# Fitting a nanobody to a MarR-type protein

The surface this nanobody comes to cover is mostly helical, with a little loop at its margins. It belongs to an HTH marR-type domain-containing protein from Bacillaceae. All structures and binding effects here are computed, not measured.

Target sequence: MNTFNNNILESFSEINRAIYKLEKLEADKHGITVVQLKTIYHINLNPNIGLSELAEKLRLTNSTVSGVVDRLVQNNFVERVIPHTDRRAISLLLSKKGEELLETIFSSDNTTITRLNGLLEIPEEEIQHLLRLHKLVLSKLKFQEEKI

Starting nanobody: EVQLQASGGGLVQAGGSLRLSCAASGRRFSRYGVAWFRQAPGKEREFVTAIAGYNDSTSYTDSVKGRFTISRDNAKNTVYLEMNSLKPEDTAVYYCATSRDPLIGFLRIPENMDYWGQGTQVTVSS

A model of the two together, with the target as the first chain:
């Protein structure tokens, strides 16, 4: 439900709920939270990422991300490494279990992947039109907080 | 960060063949999806083909199916585009690009690409 009754905003809310539902379904299959799944995904894309950069990518505080990482380390999805040659930083890597999780998700024919691949059935012309309209909507919703 | 270099373009007669290469610098290239796009003069950039990261699934635009083949050599951090039975309509600047998104469907969309290589010109004469 949107704060403002507007068909455009309601449409985006429905899409966002559908996306979250897919993420939640996938995370639940593996006994983790959505934020844990996103964390594992970003560590895989950026091996040796530090906590501050990871927090920025997740748009979470360093404290929150540290707690998420602690639980992932405890559950053996993520490993902390302090490189001998780089004393300034803790680096994050996926464990074998973490790597196997992502390989299972992205290599499998599951509901989440099937639904996302269904977007391929949309004609390319329509996708380009949709993306253009999304940029227009975003331009109307942004305000200038960054420029001061 | 990834730097990409597309190469292998040139002038070829219709019906001929070319092989384009997309060589990457940087780590973990094999885990990224790679797509080829092309842009003819006065036209928008269009999707040609892609290869997904983790599972090497491939996708082709209809006009190149059966003529073009994408492949990956992880030892060389290079993706190849084999172009056979070339037509004058294939004339364009060809770009390779990578995306953090491993899903094959999203590699078809230029706005989803994170890094772009310099283009290589392919010209097919009649």
């Amino acid at each position: 439900m949107n704060t403002f009754n507007n068909n455009i905003l309601e449409s985006f809310s429905e899409i966002n709920r559908a996306i979250y539902k897919l993420e939640k379904l996938e995370a639940d299959k593996h006994g983790i939270t959505v934020v844990q799944l996103k964390t594992i995904y970003h560590i895989n894309l950026n091996p040796n990422i530090g906590l501050s950069e990871l927090a920025e990518k997740l748009r979470l505080t360093n404290s929150t991300v540290s707690g998420v990482v602690d639980r992932l380390v405890q559950n053996n999805f993520v490993e902390r490494v302090i490189p001998h040659t780089d004393r300034r930083a803790i680096s994050l890597l996926l464990s074998k279990k973490g790597e196997e999780l992502l390989e299972t998700i992205f290599s499998s024919d599951n509901t989440t992947i099937t639904r996302l691949n269904g977007l391929l059935e949309i004609p390319e012309e329509e996708i380009q039109h949709l993306l253009r309209l999304h940029k227009l909507v975003l331009s109307k919703l942004k305000f200038q907080e960054e420029k001061i | 960060e990834v730097q990409l270099q597309a190469s292998g373009g040139g002038l070829v007669q219709a019906g001929g063949s070319l092989r384009l290469s997309c060589a990457a610098s940087g780590r973990r290239f094999s885990r990224y999806g790679v797509a080829w796009f092309r842009q003819a003069p006065g036209k928008e950039r269009e999707f040609v083909t892609a290869i997904a990261g983790y599972n090497d699934s491939t996708s082709y635009t209809d006009s190149v199916k059966g003529r073009f083949t994408i492949s990956r050599d992880n030892a060389k951090n290079t993706v190849y585009l084999e172009m056979n039975s070339l037509k004058p309509e294939d004339t364009a600047v060809y770009y390779c690009a990578t995306s953090r998104d491993p899903l094959i469907g999203f590699l078809r969309i230029p706005e989803n690409m994170d890094y772009w290589g310099q283009g290589t010109q392919v010209t097919v004469s009649s």

Residues are numbered sequentially along each chain, not by an antibody scheme. Each mutant is built on the best design so far and compared with it.

## 1. R28N

Q: The starting nanobody has no reliable pose, so its R28 in CDR1 has no known partner. What does R28N do?

A: Computed binding is essentially unchanged. N28 only grazes target P47, apparently too little to matter, and R28 stays.

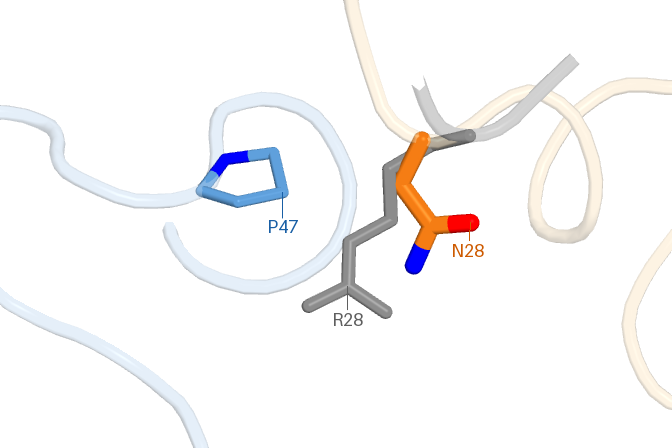
R28N beside target P47, with the old side chain gray, the new one orange and target residues blue. The close-ups each come from a single predicted structure, whose polar contacts are dashed; only those that persist from model to model count as bonds in the text.

## 2. E111V

Q: Binder E111 in CDR3 also has no established contacts. How does E111V, trading charge for a hydrophobic branch, fare?

A: Predicted affinity holds level. The pose remains uncertain, and the change is dropped.

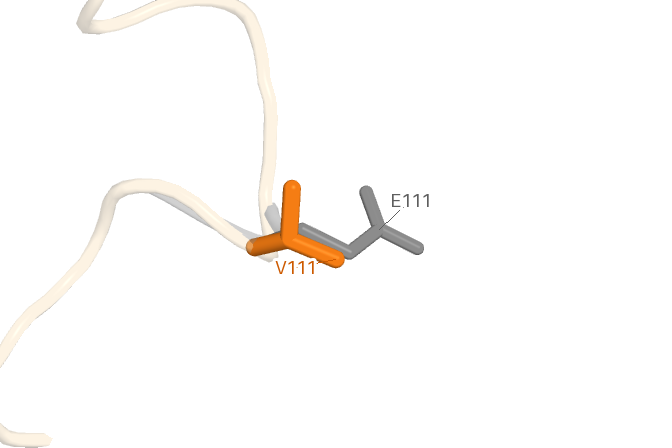
E111V, with the old binder overlaid on the new pose and no target residue near enough to draw.

## 3. Y32W

Q: Y32W enlarges an aromatic residue in CDR1, again without known partners. Does size matter here?

A: No real shift in affinity is expected. W32 finds no lasting target contact, so Y32 remains.

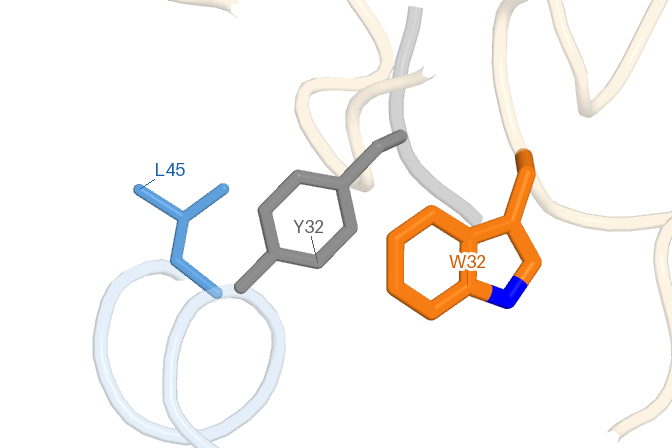
Y32W near target L45.

## 4. E111S

Q: What happens with E111S, which puts a small polar side chain at the still unplaced CDR3 position?

A: Computed binding stays about the same. Like valine, serine leaves the pose unresolved and is set aside.

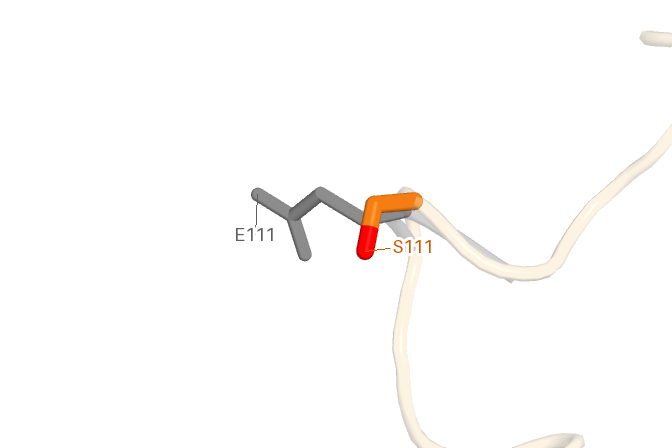
E111S, with the old binder superimposed on the new pose and no target residue within drawing range.

## 5. D56G

Q: Binder D56 in CDR2 has no assigned contacts either. What follows when D56G removes its side chain?

A: The change is expected to enhance affinity and is carried forward. G56 makes no steady target contact, so the benefit seems indirect. Glycine may let the loop bend more favorably, or losing a negative charge may ease the approach to an acidic surface.

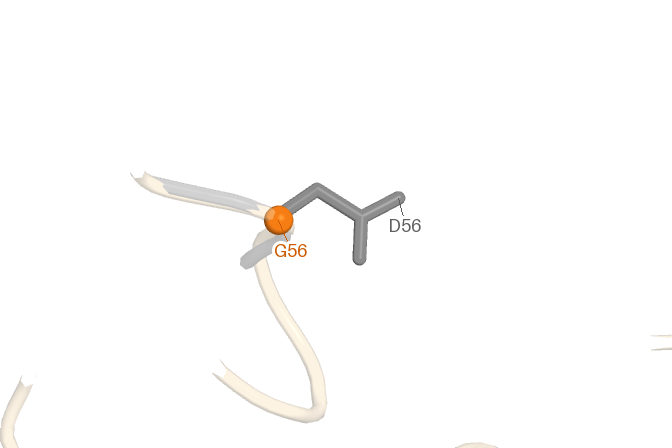
D56G, with the old binder laid over the new pose and no target residue close enough to show.

## 6. N55D

Q: Neighboring binder N55 now hydrogen-bonds to the backbone of target F106 and rests against target S107. What does N55D do?

A: Computed binding goes down, and N55 stays. The mutant has no dependable pose. A likely cause is the added negative charge near target E103 and D109.

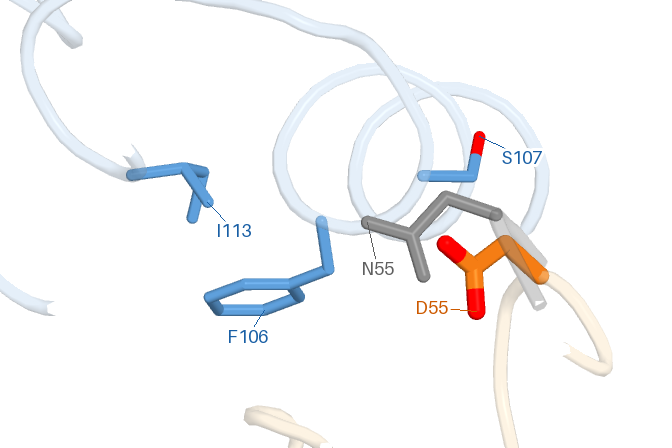
N55D with target F106, S107 and I113.

## 7. F106A

Q: The binder has its own F106, in CDR3, which just brushes target Y41. What comes of trimming it with F106A?

A: Computed binding goes up sharply, making this the best design so far. A106 has no stable target contact, but its surroundings shift. Binder D101 packs against target Y41, and framework D62 meets target E124, hydrogen-bonding to its backbone, while binder I104 leaves target L120. The bulky ring may have kept CDR3 from seating well.

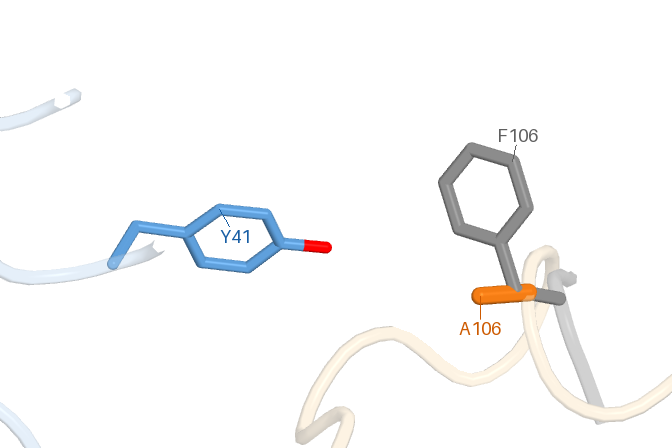
Binder F106A beside target Y41.

## 8. R31L

Q: In CDR1, R31 forms a salt bridge with target E99. How does the hydrophobic replacement R31L compare?

A: It is expected to reduce affinity, so R31 is retained. L31 holds no steady contact, and binder D101 loses its packing on target Y41, although binder R100 gains a hydrogen bond to target N44. The missing charge pair probably accounts for the decline.

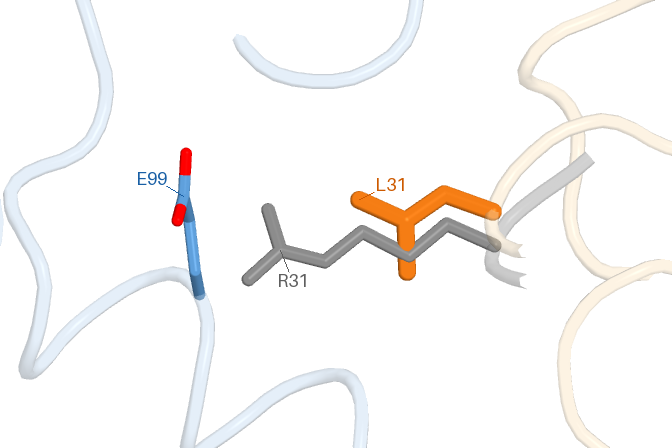
R31L with target E99.

## 9. P102F

Q: P102 in CDR3 lies against target Y41 and F106. What happens when P102F brings an aromatic ring to this aromatic pair?

A: Computed binding goes down steeply, and proline stays. F102 touches target L102 and F106 but not Y41, and binder Y54 loses target F106. Compact, rigid proline probably shapes the loop and leaves room for its neighbors.

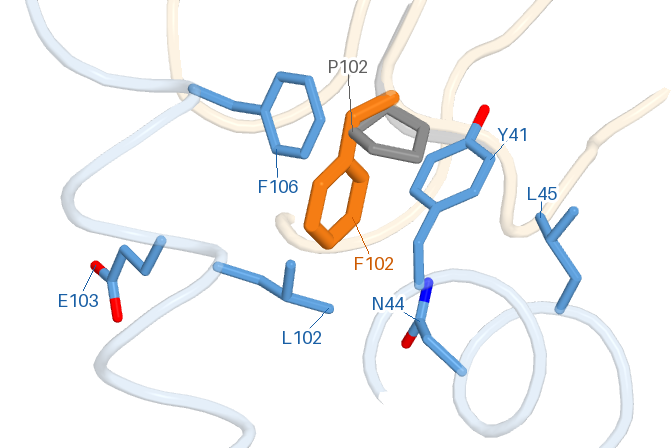
P102F among target Y41, N44, L45, L102, E103 and F106.

## 10. R108K

Q: R108 in CDR3 leans on target L120 and forms a salt bridge with target E124. What is the effect of R108K, which preserves the charge?

A: Affinity is expected to fall, so arginine is kept. K108 loses the bridge and scarcely reaches L120. Binder I104 moves from target N117 to L120, and binder D101 stops packing on target Y41. Arginine's longer reach and broad, flat tip seem to matter beyond charge.

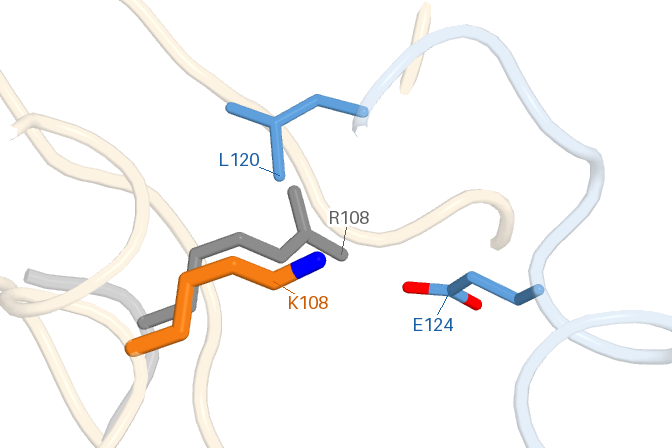
R108K with target L120 and E124.

## 11. Y54R

Q: Y54 in CDR2 packs against target E103 and F106. How does Y54R, placing a positive charge there, fare?

A: Computed binding goes down, and the change is discarded. R54 bridges to target E99 and E103 and hydrogen-bonds to target N44, but gives up F106. Binder R28 loses its own bridge to E99, and binder D101 its packing on target Y41. The new charge pairs apparently cannot repay these losses.

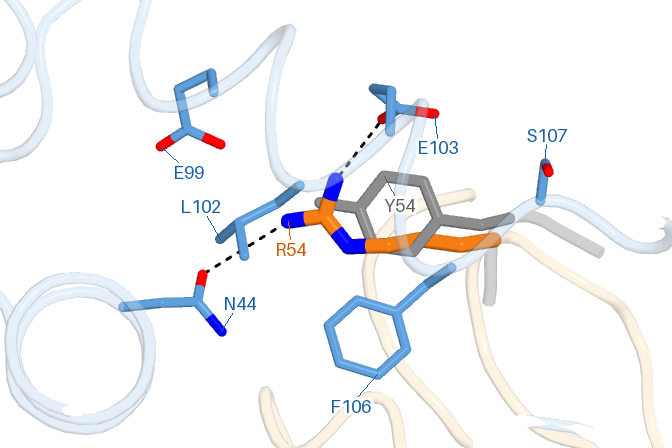
Y54R among target N44, E99, L102, E103, F106 and S107.

## 12. Y54F

Q: Y54F removes only the hydroxyl from the ring lying on target E103 and F106. Does that matter?

A: Predicted affinity is about equal, and Y54 stays. F54 keeps both contacts, suggesting that the ring does the work.

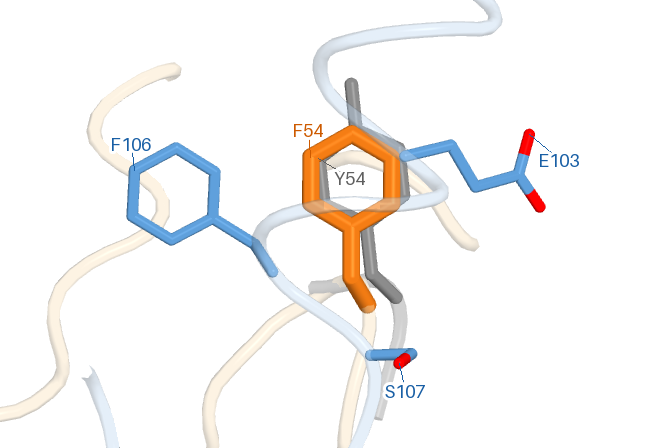
Y54F with target E103, F106 and S107.

## 13. I104H

Q: I104 in CDR3 sits against target N117. What does the more polar ring of I104H do?

A: It is expected to reduce affinity greatly and is not adopted. H104 lies on target L120 instead, and binder N55 loses its hydrogen bond to the backbone of target F106. Histidine may fit poorly enough to shift the whole binder.

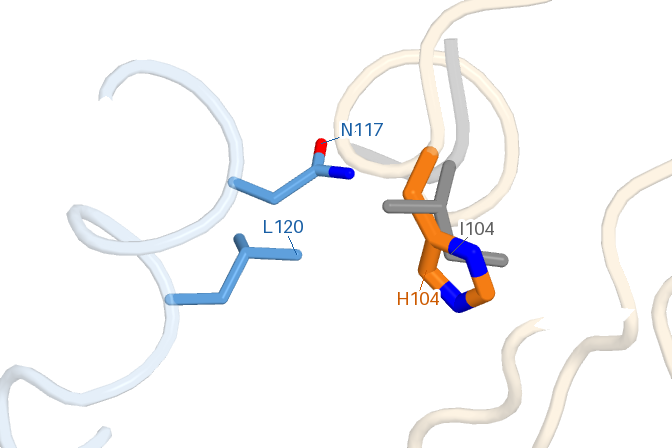
I104H with target N117 and L120.

## 14. D101K

Q: D101 in CDR3 hydrogen-bonds to target Y41 and packs against it and target L45. What follows from reversing its charge with D101K?

A: Computed binding drops a long way, so D101 remains. K101 merely skims L45. Binder L103 picks up target I113 and L116, but binder D62 loses target E124, and the backbone of binder R100 loses target N44. The short aspartate probably anchors the loop by accepting the tyrosine's hydrogen bond, which lysine's charged tip cannot do.

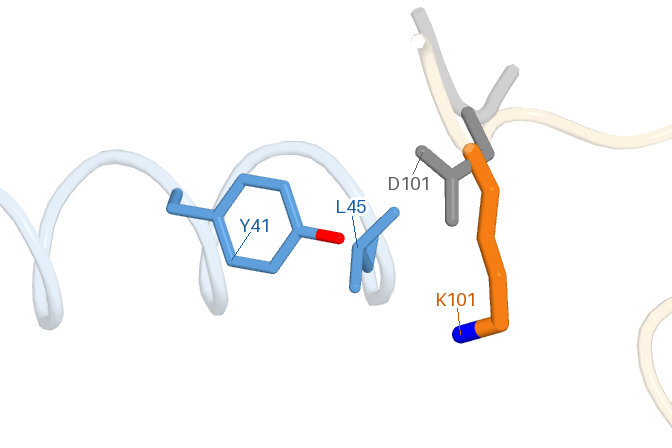
D101K with target Y41 and L45.

## 15. Y54Q

Q: Y54Q sets a flexible amide where the binder's ring meets target E103 and F106. How does it compare?

A: This mutant is expected to reduce affinity, and tyrosine is retained. Q54 touches both partners and binder R31 gains a bridge to E103, yet binder D101 no longer packs on target Y41. Taken with arginine and phenylalanine, this suggests the position prefers an aromatic face.

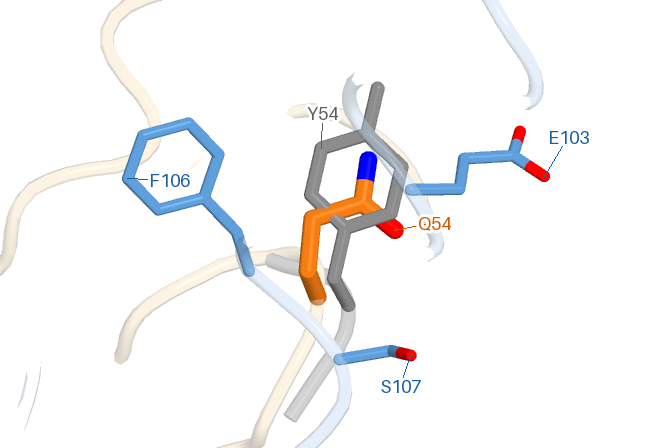
Y54Q with target E103, F106 and S107.

## 16. N55R

Q: Binder N55 still bonds to the backbone of target F106 and touches target S107. What does N55R do?

A: Computed binding barely moves, so N55 stays. R55 lies along target S107, S108 and D109, forming a salt bridge with D109 that may offset the lost hydrogen bond. The position seems to tolerate neutral or positive side chains better than negative ones.

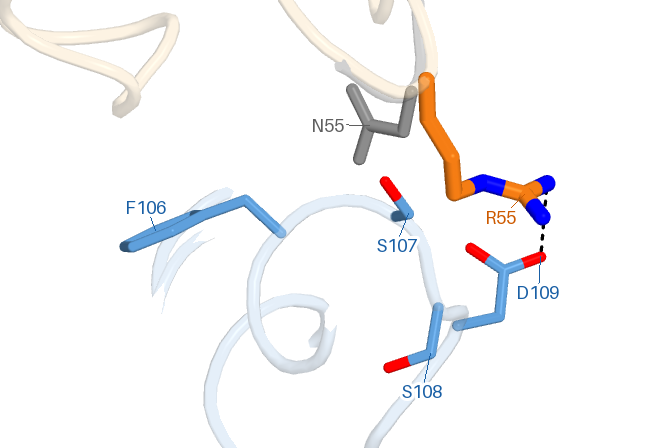
N55R with target F106, S107, S108 and D109.

## What this target wants

The best design overall is D56G+F106A, with a confidently modelled interface and far better predicted binding than the start.

Final sequence: EVQLQASGGGLVQAGGSLRLSCAASGRRFSRYGVAWFRQAPGKEREFVTAIAGYNGSTSYTDSVKGRFTISRDNAKNTVYLEMNSLKPEDTAVYYCATSRDPLIGALRIPENMDYWGQGTQVTVSS

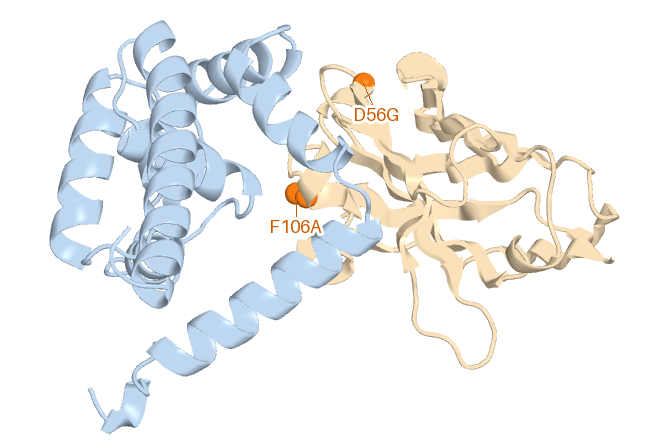
The final complex, with the target pale blue, the binder pale orange and the changed side chains as orange spheres.

The predictions favor a closely fitted CDR3 over target Y41 and F106: a short hydrogen-bond acceptor at binder 101, proline at 102 and leucine alongside at 103, with aliphatic I104 against target N117. In CDR2, they favor an aromatic ring at 54 and asparagine or arginine at 55.

Around this core, binder R28 and R31 pair with target E99, while binder R108, T61 and D62 engage target E124. Small residues are favored at binder 56 and 106, although neither steadily touches the target.

The predictions argue against negative charge at binder 55 or 56, bulky rings at 102 or 106, histidine at 104, lysine at 101 or 108, and leucine at 31. New salt bridges are not expected to help when they cost the packing on target Y41 and F106.